Q: How can a nanobody grip a surface where oily side chains lie among acidic ones, covering the first without stranding the second away from water? That is the problem posed by a carrier domain-containing protein from Nocardioides.

The target is: MTHEDMTLSEQLLRECAAIPVDTDDGELTAIAIAIHLEESLGCVVPADRLDRDHLVPSVALERTVRELRGES

The starting nanobody is: QVQLVESGGGLVQAGGSLRLACIASGRISDVDAVAWFRQAPGKEREFVAAIMIRPGITYYGESVKGRFTISRDNAKNTVYLQMNRLKPEDTAVYFCAALRIRPSDSGGLLVEEFWGQGTQVTVSS

A model of the two together, with the target as the first chain:
Amino acid sequence: MTHEDMTLSEQLLRECAAIPVDTDDGELTAIAIAIHLEESLGCVVPADRLDRDHLVPSVALERTVRELRGES
Amino acid sequence: QVQLVESGGGLVQAGGSLRLACIASGRISDVDAVAWFRQAPGKEREFVAAIMIRPGITYYGESVKGRFTISRDNAKNTVYLQMNRLKPEDTAVYFCAALRIRPSDSGGLLVEEFWGQGTQVTVSS
């Protein structure tokens, strides 16, 4: 475990939580989160990770972010 | 600033195909993603497909994977939804939506949503 990875994940989680989502539609939220992750990390979110199950619950989002950082 | 118009809906028999178009009045390159949603009477709106505009990566709802394809044509400022092997349960009003995400002055994000008015797709058995 690296403290910088935890800190970056906390920053991304805070930024994603600040995304103003007007709907109960978790897929729209997931799309907005994916856009922000791609801009922040300079990567492409794989198609099998772009859904609400991987991006909307905070535990799943943190796991996805760590995978993107480790695999990039 | 971005206005979206859907077209291509109609009546089709089960097993048939339709191609929907989402036509933007502004530049489609100014948005970050375009998505299709659908809503059947008495049901909640359901995600169908999305395309991330710049990388061109596509995503699909579970109920349409393998049957529907989303694509874009930058020259026509249009995003398409090709719907194959249609089923009666695909009957719905289909909406396109565009998302544009910008940094806010307060350090968070500003999400702009643009919605079309919808086009009816009816699949008869």

A: The site spans helices and their adjoining loops, so it offers backbone groups as well as side chains. Because the structures are modeled, every effect on binding is a prediction, not a measurement. Numbering runs sequentially along each chain, without an antibody scheme.

Q: The first trial pairs the binder mutations Y59I and L99Y. In CDR2, Y59 hydrogen-bonds to the backbone of target V45 and rests against A47 and L50; in CDR3, L99 meets target L28 and I31. Is this predicted to be a better or a worse binder?

A: A worse binder, so the starting sequence remains the working design. No reliable bound structure emerges. Isoleucine cannot make tyrosine's hydrogen bond, and a ring at 99 may crowd the helix, but either mutation could be responsible.

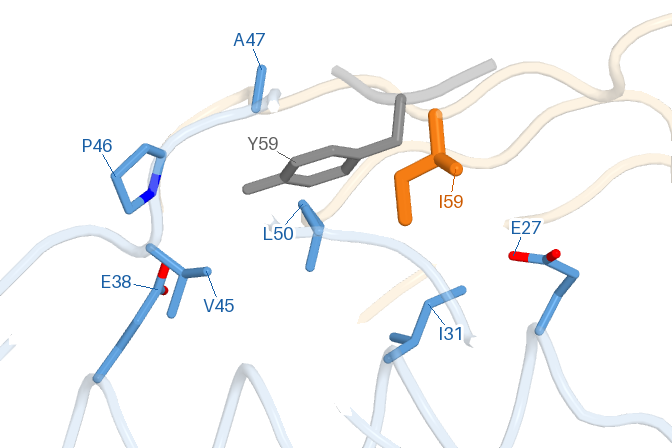
Y59I near target V45, A47 and L50, with the old side chain gray, the new one orange and target residues blue. Dashes in these pictures mark polar contacts in a single prediction; the text follows the consensus of the predictions, so the two can differ.

Q: D32 in CDR1 touches target I35 and sits near the like charge of E39. With D32L, is modeled binding tightened or loosened?

A: Loosened, by the look of it, and the complex is too uncertain to read. Removing a repulsion sounds helpful, but leucine's nonpolar bulk may fit poorly here.

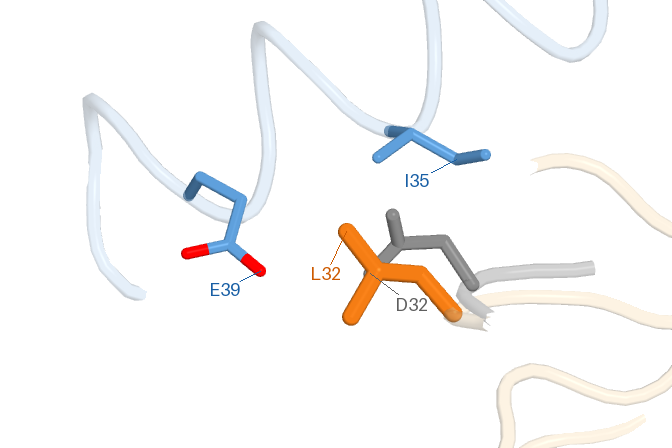
D32L with target I35 and E39.

Q: L110 in CDR3 only grazes target P20. Should the L110F variant bind better or worse than the working design?

A: Neither; it is predicted to be about the same and is not kept. Its placement is uncertain, so nothing shows whether the ring finds a partner.

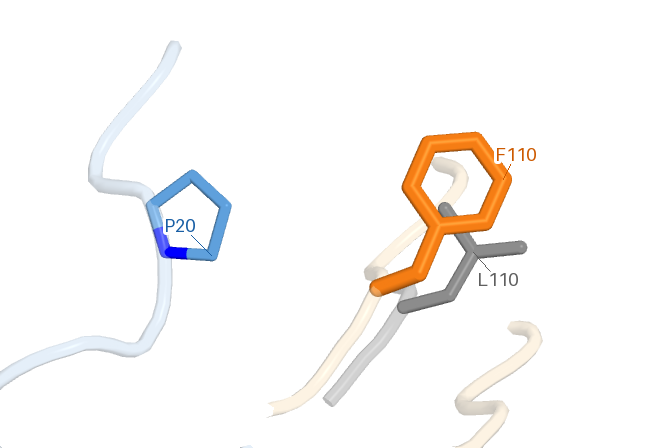
L110F with target P20.

Q: I57 in CDR2 leans on target V44. True or false: with I57V, predicted binding falls below that of the working design.

A: False; it is predicted to bind better, and I57V is carried forward. Valine still meets V44, while binder E113 gains a hydrogen bond to the backbone of target D22. The shorter side chain may let the nanobody settle differently, though the local contacts do not explain the gain.

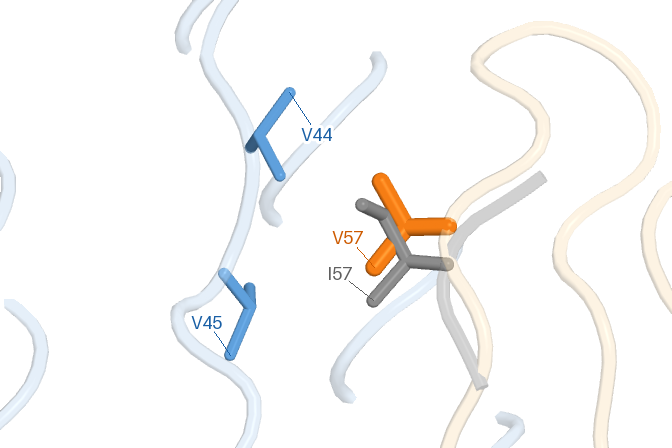
I57V with target V44 and V45.

Q: A33 in CDR1 touches target I35. Y59 now hydrogen-bonds to target E38 as well as the V45 backbone, and still covers A47 and L50. What are A33I and Y59N together likely to do to binding?

A: Likely diminish it greatly, and no dependable complex is predicted. Isoleucine may crowd I35, or the short, polar asparagine may suit A47 and L50 poorly. The trial cannot separate the two.

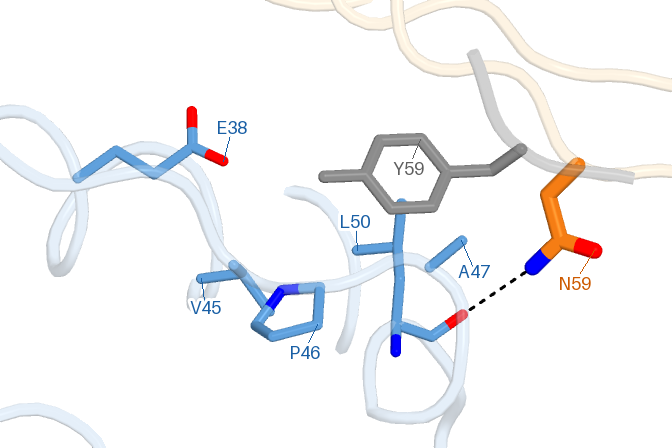
Y59N with target E38, V45, A47 and L50.

Q: In CDR2, P55 only brushes target E38 and V44, and V57 rests on V44. Do P55S and V57Q make a better or a worse binder in the model?

A: A better binder, and both join the working design. S55 hydrogen-bonds to E38 and contacts V44. Q57 lies along V44 and A47 and hydrogen-bonds to the V45 backbone. Polar groups plausibly suit this stretch, where an acid and exposed backbone offer partners, although neither mutation can claim the credit alone.

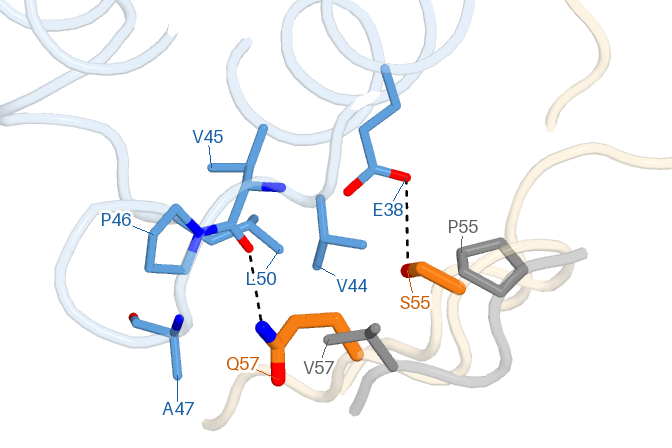
V57Q and P55S with target E38, V44, V45 and A47.

Q: D32 contacts target I35, and I101 in CDR3 contacts target A32 and I35. With D32G and I101V, is predicted binding tightened or loosened?

A: Tightened, by the look of it, so both are kept. G32 hardly reaches I35, while V101 retains the isoleucine's partners. Binder M52 gains contact with target E38, and V111 with I19 and A32. There are costs: binder R54 loses a salt bridge to E39, L99 leaves I35, and E113 loses its bond to D22. Less bulk and less negative charge may together let the loops seat better on the helix.

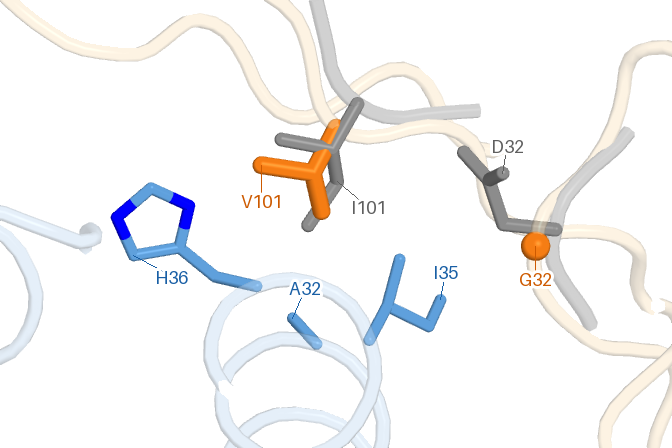
I101V and D32G with target A32, I35 and H36.

Q: P103 in CDR3 has no lasting contact with the target. Is the P103L variant expected to bind better or worse?

A: Neither; about the same, and proline stays. Leucine reaches target E15 and H36, and binder L109 picks up C16. Touching these largely polar partners may simply be worth little to a leucine.

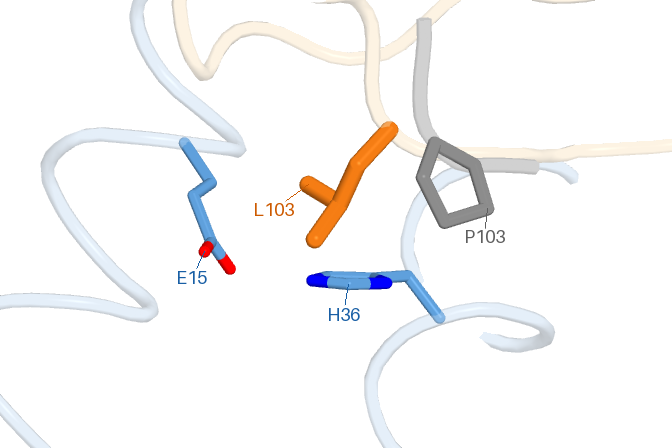
P103L with target E15 and H36.

Q: S55 hydrogen-bonds to target E38 and touches V44. True or false: S55D lowers predicted binding.

A: False; it is predicted to bind just as well, though it is not adopted. Aspartate keeps V44 but puts a like charge beside E38, and binder M52 loses its E38 contact. A new hydrogen bond from binder Y59 to the backbone of target R52 may compensate.

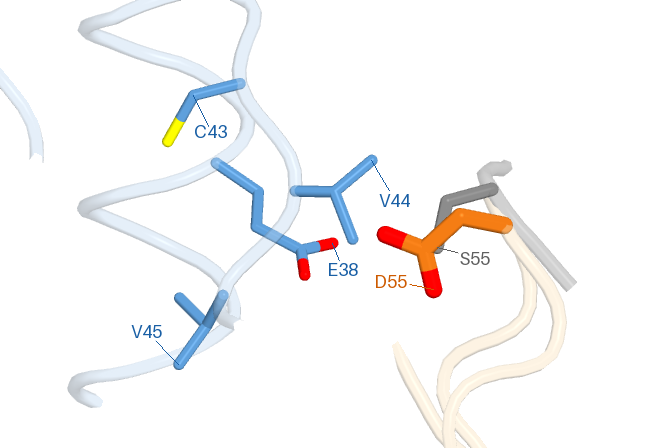
S55D with target E38 and V44.

Q: Y59 at this point rests only against target L50. What is Y59P likely to do to binding?

A: Likely enhance it, and proline enters the working design. It meets both A47 and L50. Binder Q57 gains a hydrogen bond to the A47 backbone, and R54 comes against E38 as M52 leaves it. A compact, rigid ring may fit this patch and steady CDR2. Tyrosine's earlier hydrogen bonds appear dispensable.

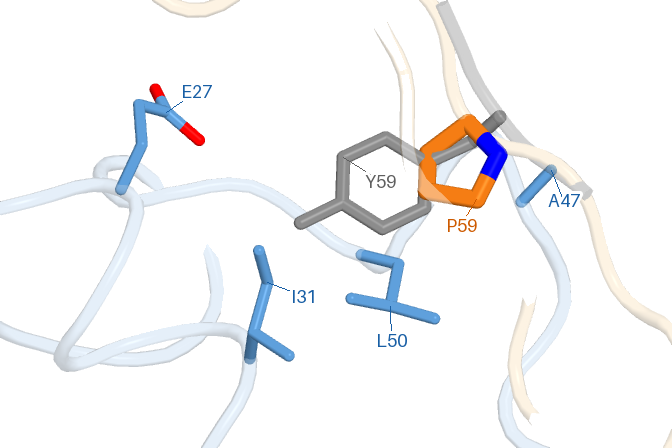
Y59P with target I31, A47 and L50.

Q: G32 just skims target I35, and T58 in CDR2 just skims target A47. Do G32I and T58I give a better or a worse predicted binder?

A: A worse binder. I58 still hardly reaches A47, while I32 presses against I35 and E39. Binder L99 gains I35 and L109 trades E15 for E39, but R54 loses E38 and V101 loses A32. Bulk at 32 may displace the neighboring loops, though this pair alone cannot establish that.

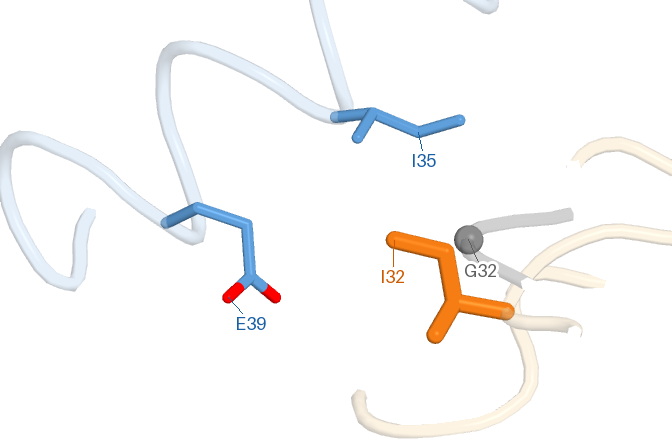
G32I with target I35 and E39.

Q: Q57 lies against target V44 and P46 and hydrogen-bonds to the A47 backbone. E113 in CDR3 grazes target L28. With Q57F and E113M, is modeled binding tightened or loosened?

A: Loosened considerably, by the look of it. F57 contacts V45, P46 and A47 but cannot make glutamine's hydrogen bond, and M113 reaches D22 and L28. Binder R45 loses its salt bridge to D25, A50 loses I31, and M52 loses I35. The new contacts seem to come at the expense of the central fit.

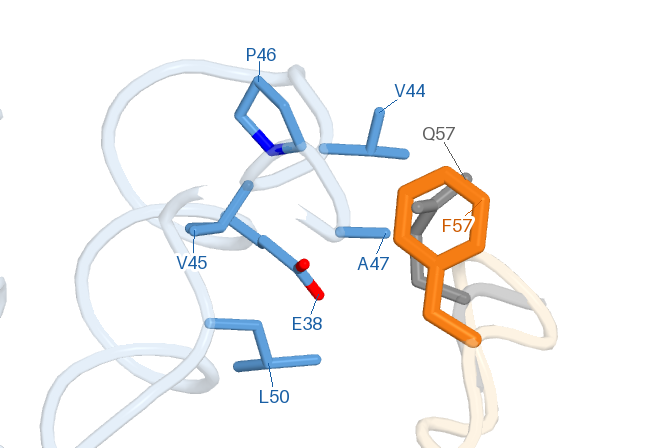
Q57F with target V44, V45, P46 and A47.

Q: L109 in CDR3 touches target E15, I19 and H36. Should the L109A variant bind better or worse than the working design?

A: Neither; the prediction is about the same, and leucine stays. Alanine keeps I19 and H36, and binder V101 also reaches H36. Leucine's extra length apparently contributes little.

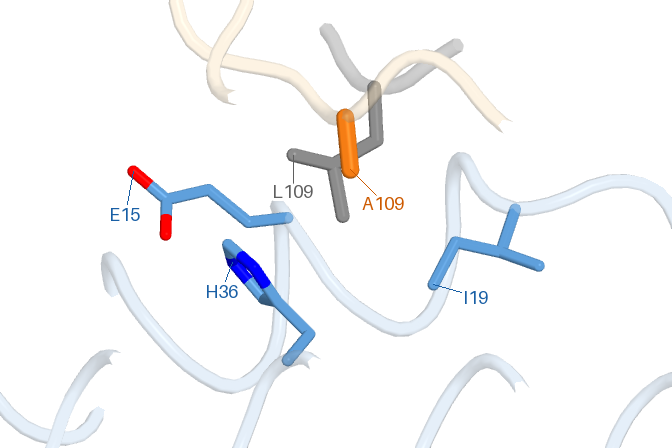
L109A with target E15, I19 and H36.

Q: L99 sits against target L28, I31 and A32, and L109 against E15, I19 and H36. True or false: L99R with L109T weakens predicted binding.

A: True, it is predicted to bind far less well, with no trustworthy arrangement of the complex. Since 109 tolerates alanine, suspicion falls on arginine, whose charge would be costly to bury in a hydrophobic patch. That remains an inference from a paired trial.

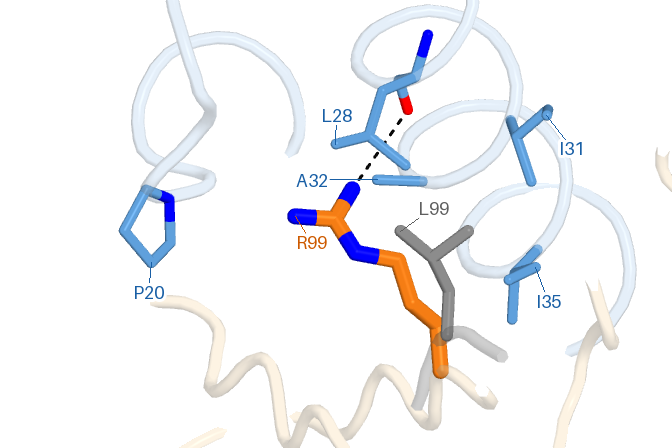
L99R with target L28, I31, A32 and I35.

Q: A50 in CDR2 meets target I31, while Q57 contacts V44 and P46 and bonds to the A47 backbone. What are A50V and Q57F likely to do to binding?

A: Likely diminish it sharply. V50 still meets I31, and F57 spreads across V44 through A47, but glutamine's hydrogen bond is gone. Binder R54 and S55 also lose their respective contact and hydrogen bond with E38. Both Q57F variants fare badly, which suggests the ring disturbs CDR2, although each carries another mutation.

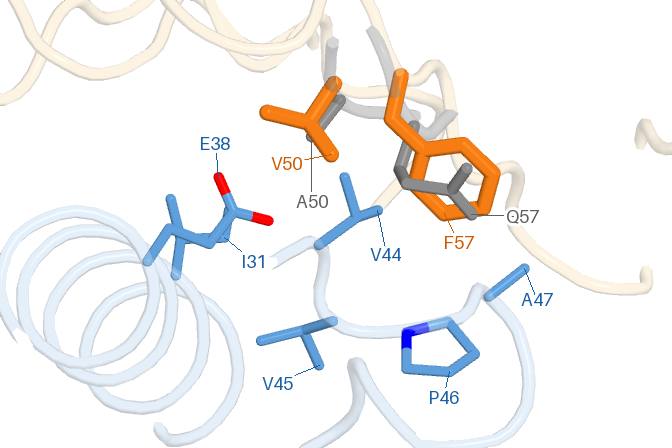
Q57F and A50V with target I31, E38 and V44 through A47.

Q: R54 in CDR2 rests against target E38 and hydrogen-bonds to its backbone; T58 brushes A47. Are R54N and T58V expected to make a better or a worse binder?

A: Neither; predicted binding stays comparable, and the pair is not kept. N54 makes no persistent contact, and V58 only brushes A47. The arginine's interactions may be exposed enough for water to replace them cheaply.

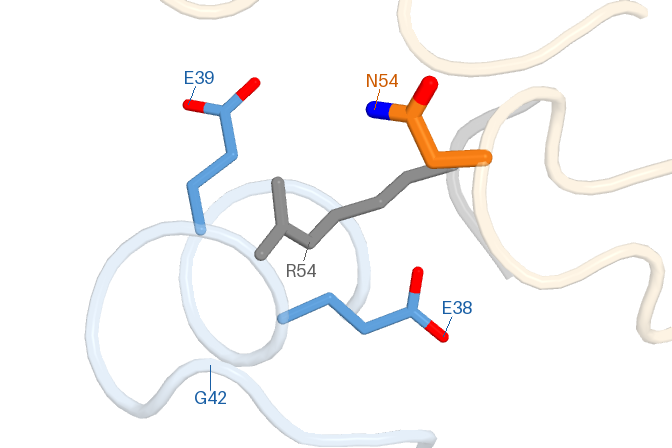
R54N with target E38, E39 and G42.

Q: M52 in CDR2 contacts target A34, I35 and L50, and L109 contacts E15, I19 and H36. With M52I and L109R, is predicted binding tightened or loosened?

A: Seemingly neither, so the working design stands. I52 retains only L50, while R109 touches I19, H36 and E39 and hydrogen-bonds to H36. Binder V111 gains P20, but E113 nears the like-charged D22, and A33, F47 and R54 lose I35, I31 and E38, respectively. Gains and losses may cancel.

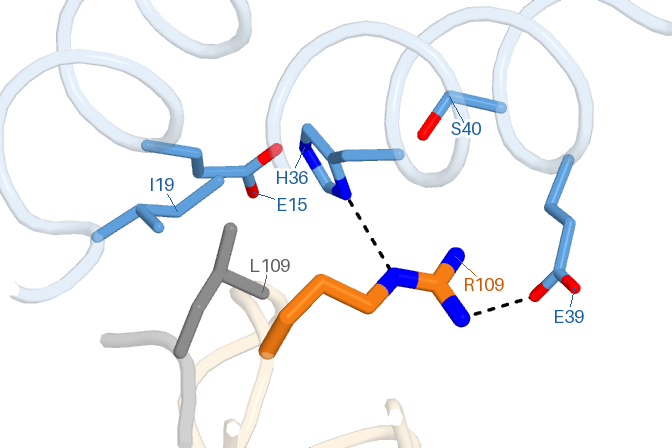
L109R with target E15, I19, H36 and E39.

Q: G32 makes only glancing contact with target I35. Should the variant with G32I alone bind better or worse?

A: Far worse than the working design, according to the prediction. I32 and binder L99 both come against I35, but M52 loses I35, R54 loses E38, and V101 loses A32. This isolates the harm to position 32. Together with D32L, it suggests that a bulky hydrophobic side chain here pushes other contacts out of place.

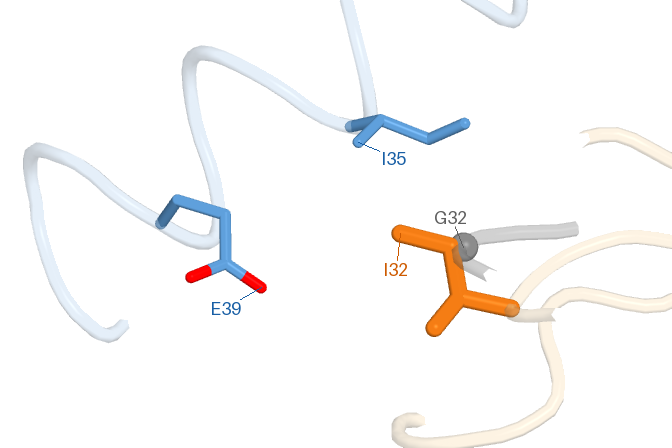
G32I with target I35 and E39.

Q: L109 lies against target E15, I19 and H36. True or false: L109W reduces predicted binding.

A: False; it is predicted to bind just as well, and is not adopted. Tryptophan keeps the same partners. Binder M52 gains E38, while R54 loses it and A50 loses I31. With both alanine and tryptophan tolerated, this position probably has room to spare.

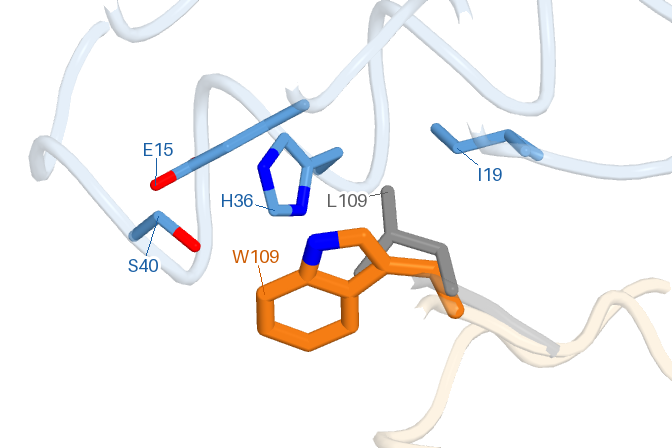
L109W with target E15, I19, H36 and S40.

Q: Which design comes out best overall?

A: The one carrying D32G, P55S, I57Q, Y59P and I101V. It is predicted to bind far better than the start, with a confidently modeled interface.

Its sequence is: QVQLVESGGGLVQAGGSLRLACIASGRISDVGAVAWFRQAPGKEREFVAAIMIRSGQTPYGESVKGRFTISRDNAKNTVYLQMNRLKPEDTAVYFCAALRVRPSDSGGLLVEEFWGQGTQVTVSS

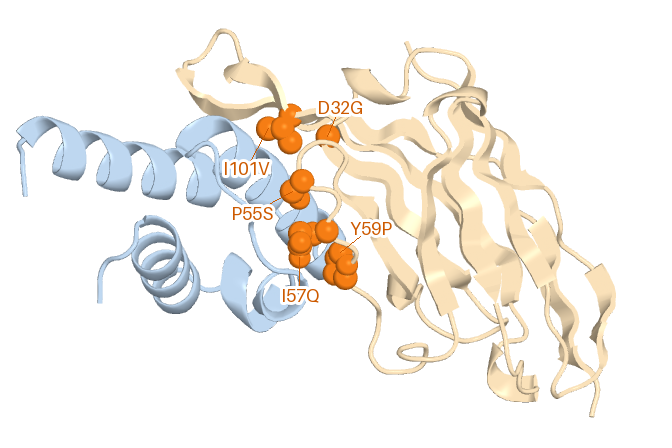
The final complex, with the target pale blue, the binder pale orange and side chains that differ from the start as orange spheres.

Q: What does this target want from a binder?

A: The predictions favor close, uncrowded hydrophobic cover for the helix bearing target L28, I31, A32 and I35. Binder A33, A50, M52, L99 and V101 supply it, alongside framework F37, F47 and W115, while V111 bridges target A32 and I19. Framework R45 adds a salt bridge to D25. Several of these positions are never varied, so their roles rest on contacts alone.

Along target V44 through L50, the predictions favor a compact proline at binder 59 and glutamine at 57, which can bond to exposed backbone. Serine at 55 partners E38, though that bond appears replaceable. Glycine at 32, paired with valine at 101, seems to leave room for the helix. Positions 54, 58, 103 and 109 look more forgiving.

The clearest thing to avoid is a bulky hydrophobic residue at 32. Paired trials also argue against phenylalanine at 57 and arginine or tyrosine at 99. Throughout, the predictions favor preserving the central fit over adding contacts that disturb it.